A glutamate stood out on the helical surface of our target, isoform 2 of caspase recruitment domain-containing protein 16. In the starting model, two arginines and an asparagine from a 79-residue minibinder converged on it. Every structure and binding change here was a computational prediction, and none was observed in an experiment.

This was the target: MADKVLKEKRKLFIHSMGEGTINGLLDELLQTRVLNQEEMEKVKRENATVMDKTRALIDSVIPKGAQACQICITYICEEDSYLAETLGLSAGPIPGN

And this was the starting binder: MSIEELIRLTAMAMASKDEDIRRRGRRALNFFLAQGVLTLEEFNELMSYKKKYRKLSPAGSEEALVVVERVVEEVIAAQ

Backbone model:
Amino acid sequence: MADKVLKEKRKLFIHSMGEGTINGLLDELLQTRVLNQEEMEKVKRENATVMDKTRALIDSVIPKGAQACQICITYICEEDSYLAETLGLSAGPIPGN
Amino acid sequence: MSIEELIRLTAMAMASKDEDIRRRGRRALNFFLAQGVLTLEEFNELMSYKKKYRKLSPAGSEEALVVVERVVEEVIAAQ
């Protein structure tokens, strides 16, 4: 399940995330209404580094459930193929080829 | 329209050779997941269709996206 993926790979997410991708993820989560404006702004304002923003984002998304986690995975697979490869992610049925 | 039809149309948009159509299809899929329009099981079915359509390259991804985005607007209006 997607929430297990985020939990298991949390450290690798934090250390591999780029600034462009974290900003794109925050926008996607806001626009799909997984996050509201206050939650999104809190992640941005209260966390100075990309690593801290990533930590805060992952920790806010995991308790929202497997669908919210899948949205993150699907975004990364479509918009940051290098990161998706680094993390070993697939947006489709696992292990879809 | 049926959920099965929505699944196939969204998958067709996401399988498009046009980057803009793919991104808009992905945004719609993620919206449907977030709002409970699609379940994770239906998401998995959709991704299987996407893989199939990527290989077949059927025409009609732009038309599919028009329908899909209309459904997004209908869901928003119902809130």

That glutamate was E28, and it shared the target's surface with the acids D27, E78 and E79. The binder's second helix faced them with R23, R26 and R27, while its third helix lay against target A66, Q67 and Q70. Each mutant was made from the current lead, the best binder up to that point.

Relative to the starting design, Q79W made the predicted interaction weaker. The binder's terminal glutamine had hydrogen-bonded to target R33, whereas tryptophan only grazed it. Losing that polar partner was the likely cost.

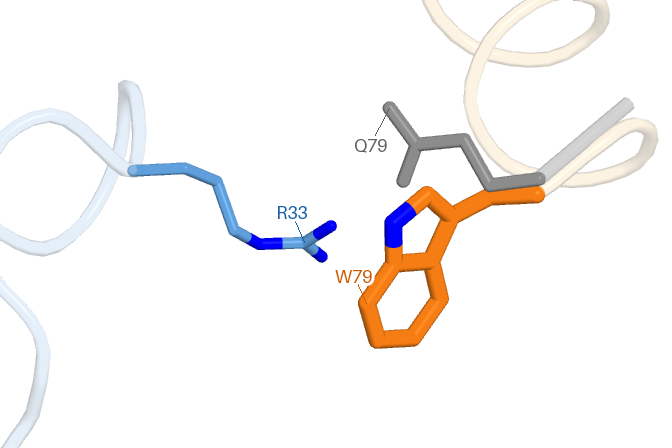
Q79W beside target R33, with the old side chain gray, the new one orange and the target's residues blue. In every panel, a dashed line is a polar contact in that particular model; only those that persist from model to model count as bonds in the text.

Predicted binding after R27Y, N30T, L33T and A34Y was far worse than that of the current lead. These second-helix positions had supplied salt bridges to target D27 and E28, a hydrogen bond to E28, and packing against T32 and I71. The mutant could not be placed reliably, and no single replacement could be blamed.

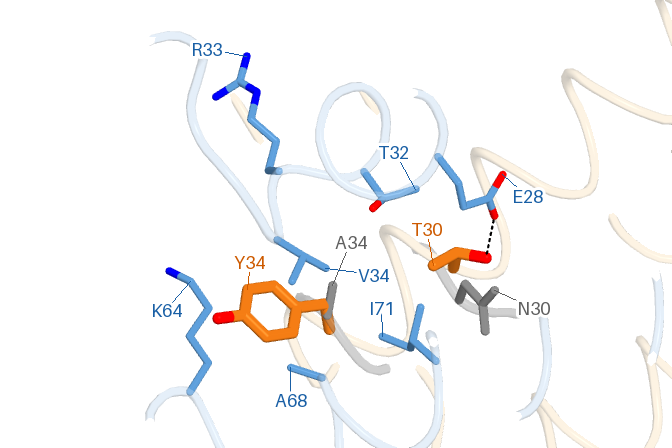
A34Y and N30T among target residues including E28, T32 and I71.

Modelling L40M suggested better binding. On the third helix, methionine kept leucine's contacts with target Q67 and Q70. Meanwhile, binder L33 moved from target I71 to Q70, binder R54 gained a salt bridge to target E78, and binder R23 lost its bridge to E79. Perhaps the flexible, unbranched chain let the helices settle more comfortably. This mutant became the current lead.

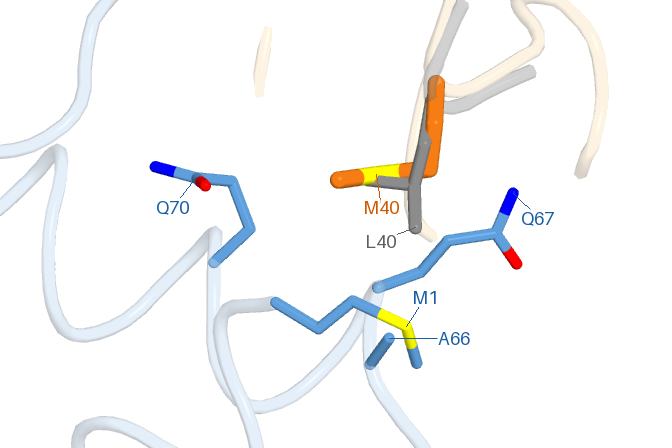
L40M with target A66, Q67 and Q70.

Together, F31M, L38R, K50R and K51M were predicted to destabilize the complex severely. Binder F31 had rested on target T32 and binder K50 had paired with target E78, while the other two made little contact. With no dependable model of the new complex, the cause remained open.

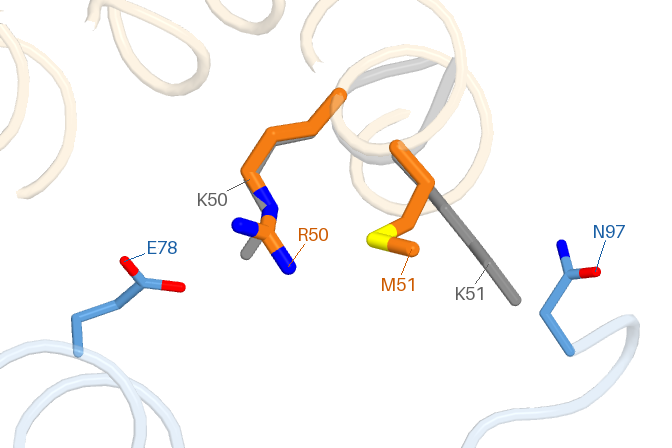
K50R and K51M laid onto the earlier design's pose, with target E78 and N97.

With L29A, T39S, K51S and R54I, the binder was expected to hold the target more firmly. None of the new side chains made steady contact, and position 54 gave up its bridge to target E78. However, binder R23 regained its bridge to target E79, and binder F43 reached target T74, so the benefit may have been indirect. All four were carried forward.

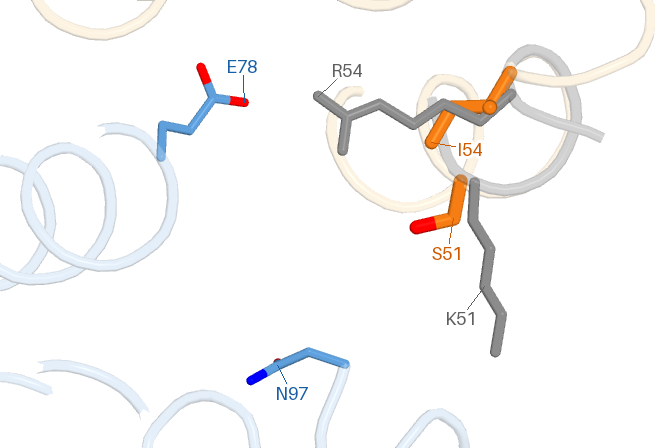
K51S and R54I with target E78 and N97.

Against that lead, N30F, M40L and I76R came out far worse in the prediction. Phenylalanine touched more of the target than asparagine had, but gave up the hydrogen bond to target E28. Binder R76 bonded to the backbone of target Q31, yet brought positive charge close to target R33. Either change could have hurt, as could undoing M40 or the accompanying loss of binder R23's contacts.

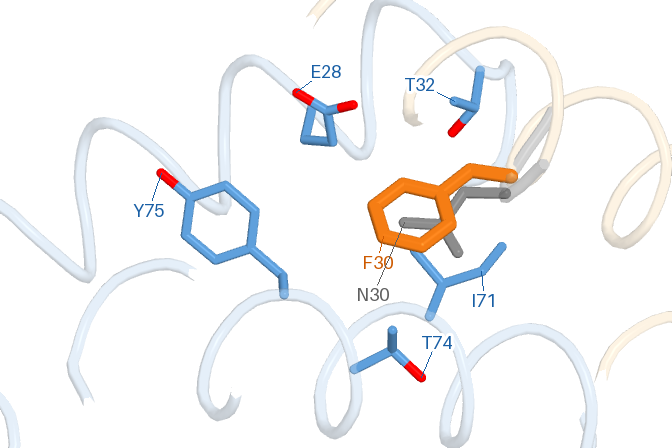
N30F amid target E28, T32, I71, T74 and Y75.

Compared with the current lead, R23W made the modelled interaction far weaker. Arginine had lain against target E79 and formed a salt bridge with it; with tryptophan, the binder found no convincing position. A bulky, neutral ring was presumably a poor partner for that acid.

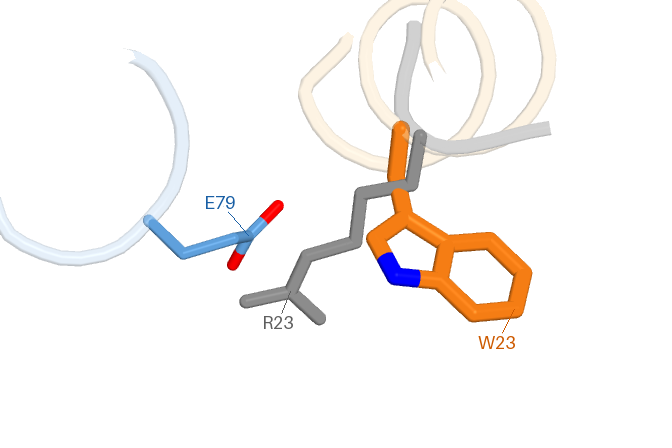
R23W with target E79.

Computed binding after R26G, A34K, F43W and S51Y fell far below the current lead's, and no trustworthy arrangement emerged. Binder R26 had bridged target E28 and E79, which glycine cannot do, and glycine also tends to loosen helices. Still, the larger side chains at 34 and 43 might have crowded target T32 and Q70.

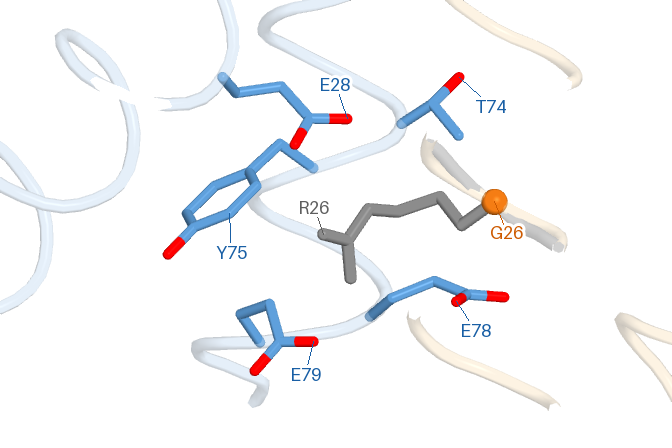
R26G laid onto the earlier design's pose, with target E28, T74, Y75, E78 and E79.

The calculation for R23K suggested essentially unchanged binding. Lysine preserved both the packing and the salt bridge with target E79. Set beside the tryptophan result, this implied that a long, positive side chain was what counted. The current lead kept its arginine.

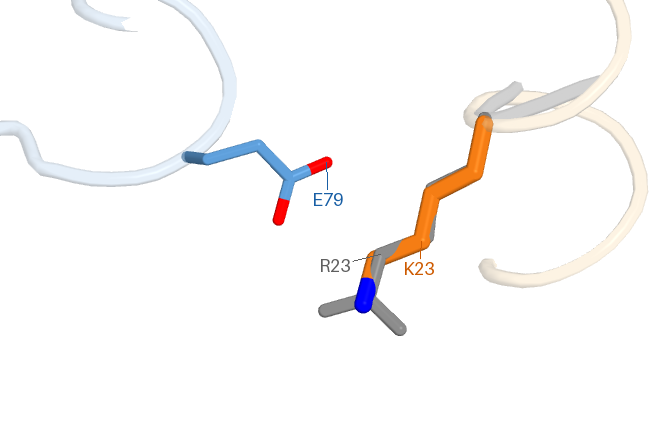
R23K with target E79.

The predicted effect of F31L, N44D and K50R was a more stable complex. Leucine sat against target T32 as phenylalanine had, position 44 still made no steady contact, and position 50 actually lost its bridge to target E78. Binder Q35 took over from I76 in packing against target R33. These contacts did not clearly explain the gain, but all three replacements entered the current lead.

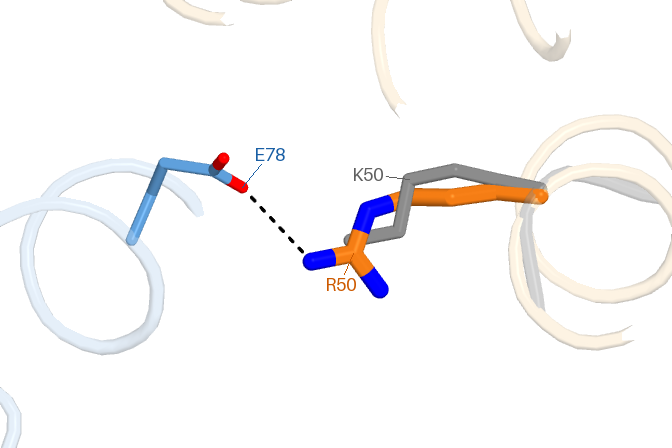
K50R with target E78.

With R27N, L31T, Q35Y and R50Y, the modelled binder held the target far less firmly. Asparagine offered hydrogen bonds to target E28 and Q31 where arginine had made salt bridges to D27 and E28. Binder T31 and Y35 also bonded to target Q31. The new hydrogen bonds may have been poor compensation for the lost charge, though no replacement was tested alone.

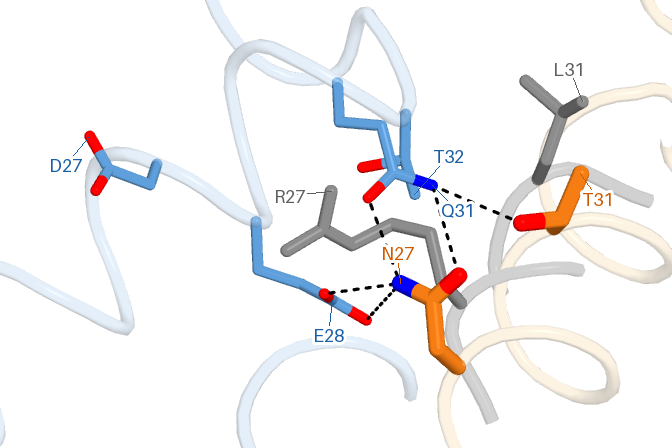
R27N and L31T with target D27, E28, Q31 and T32.

For M47E versus the current lead, the prediction was far worse. This third-helix methionine had only brushed target T74, and glutamate made no lasting contact. Yet the binder shifted, breaking the bridges from its R23 to target E79 and from its R26 to target E28. Negative charge may have been unwelcome near so acidic a surface.

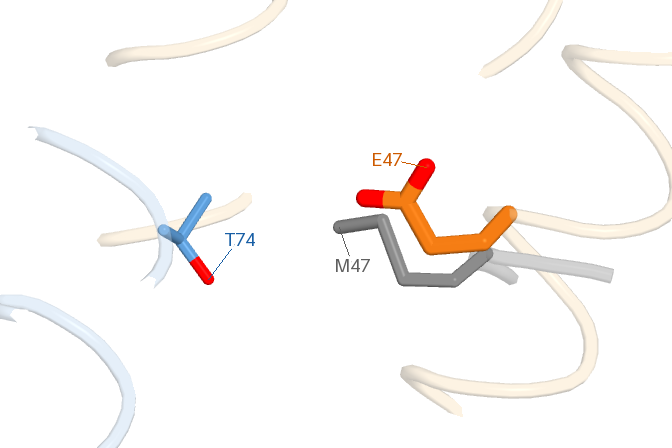
M47E with target T74.

Tried again on the newer lead, R23K made the predicted interaction neither stronger nor weaker. Lysine once more reproduced arginine's contacts with target E79, and arginine stayed.

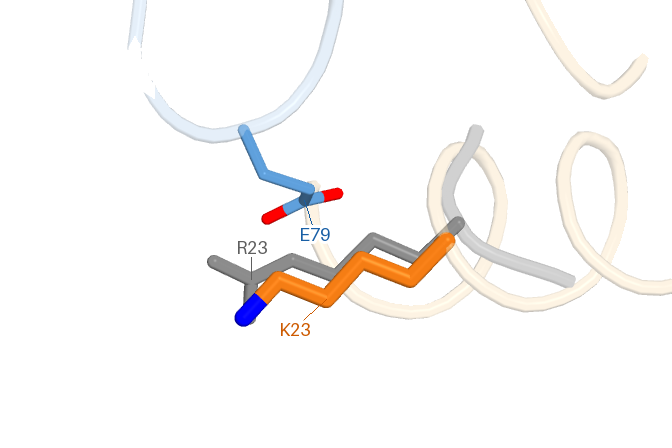
R23K beside target E79.

Expected binding after R8E, R50K, P58V and A59S was on par with the current lead's. Lysine restored the bridge to target E78, while the other three positions remained without steady contact. An extra salt bridge thus brought no net gain in this combination, and the mutant was set aside.

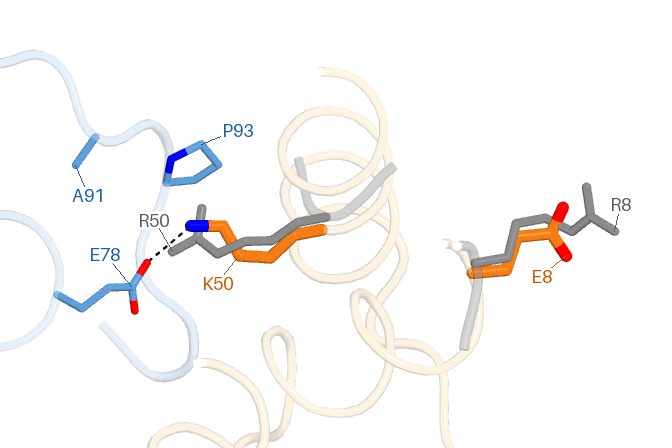
R50K and R8E with target E78, A91 and P93.

Modelling M14D, A34L and F43Y pointed to much poorer binding, with no reliable placement. Binder A34 had nestled against target T32, binder F43 against Q70 and T74, and binder M14 had skimmed E78. Crowding and charge repulsion were both plausible, but could not be separated.

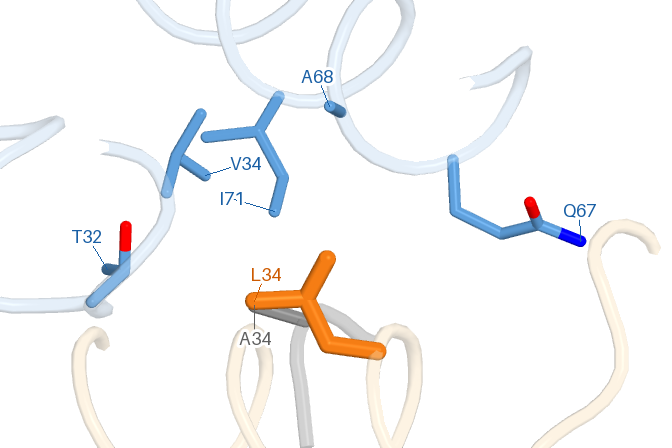
A34L among target T32, V34, Q67, A68 and I71.

In the model, R27A, A34S, Q35M and Q79A destabilized the complex. Serine added a hydrogen bond to the backbone of target T32, but position 35 lost one. The alanines surrendered the bridges to target D27 and E28 and the hydrogen bond to target R33. The net loss of polar contacts probably accounted for the decline.

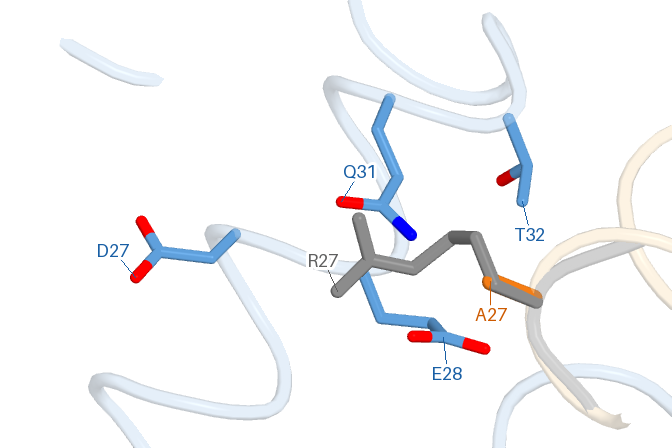
R27A with target D27, E28, Q31 and T32.

With M14N, the binder was predicted to grip less firmly. Both side chains at this first-helix position only skimmed target E78. Elsewhere, target R33 lost its packing with binder Q35 and its hydrogen bond with binder Q79, hinting at an indirect effect.

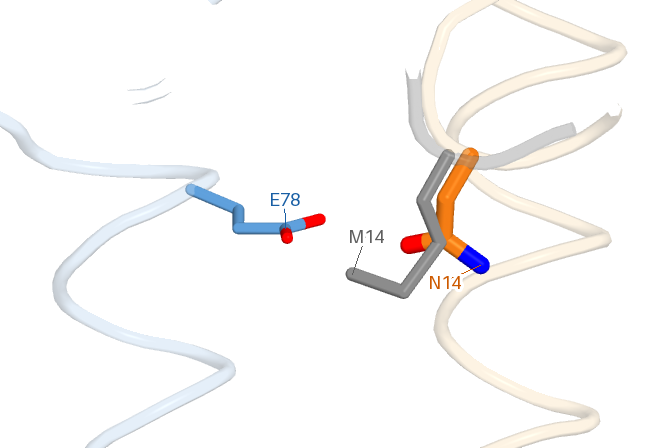
M14N with target E78.

Set against the current lead, R23K, N30R and S39T gave a far worse prediction. The new arginine reached target E28, E78 and E79, but binder R26 lost its bridge to E28, and binder K23 scarcely reached E79. Since R23K alone had been harmless and position 39 made no steady contact, R30 may have competed with its neighbours for the same acids.

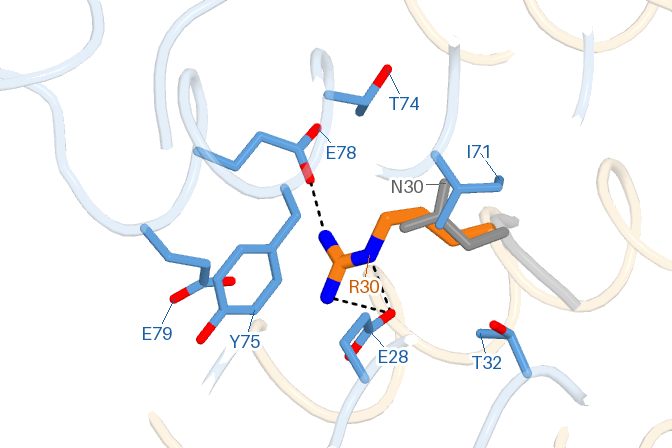
N30R among target residues including E28, I71, E78 and E79.

Relative to the current lead, R50H made the computed interaction far weaker. Neither arginine nor histidine touched the target steadily from this third-helix position, so the contacts offered no explanation.

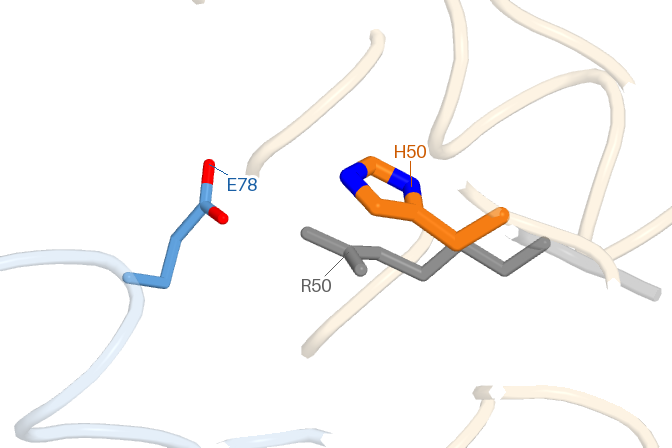
R50H with target E78.

The best design overall therefore carried L29A, F31L, T39S, L40M, N44D, K50R, K51S and R54I. It was predicted to bind far better than the start, with a confidently modelled interface.

This was its sequence: MSIEELIRLTAMAMASKDEDIRRRGRRAANLFLAQGVLSMEEFDELMSYRSKYIKLSPAGSEEALVVVERVVEEVIAAQ

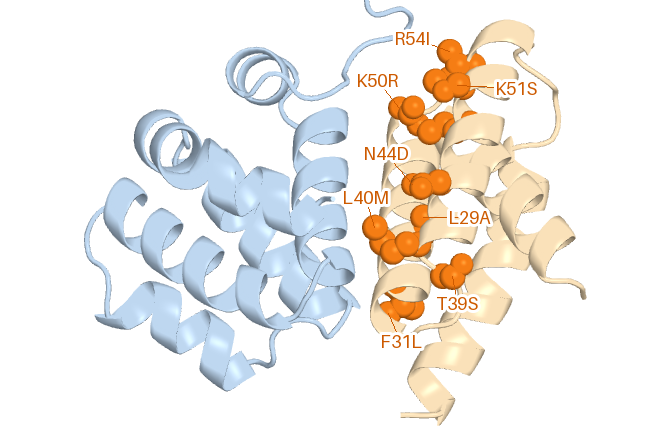
The whole final complex, with the target pale blue, the binder pale orange and the side chains that differ from the start as orange spheres.

So what did this target want? The predictions favored long, positive side chains along the binder's second helix: arginine or lysine at 23 for target E79, arginine at 26 for E28 and E79, and arginine at 27 for D27 and E28. Beside them they favored a compact, polar N30 bonded to target E28, with a hydrophobic residue at 31 and a small A34 against target T32. Binder L33, M40 and F43 supplied nonpolar packing around target Q70, while binder Q35 and Q79 hydrogen-bonded to target T32 and R33. Among these positions, only 23, 40 and 79 were tested singly, so the other preferences were less certain.

The predictions disfavored stripping charge from the arginine cluster, adding bulk at binder positions 30 or 34, and placing an acid at 47. They also favored keeping methionine at 14 and arginine or lysine at 50, even where direct contact was slight. Extra contacts were no guarantee of better predicted binding, particularly when they came at the expense of salt bridges to target E28 and E79.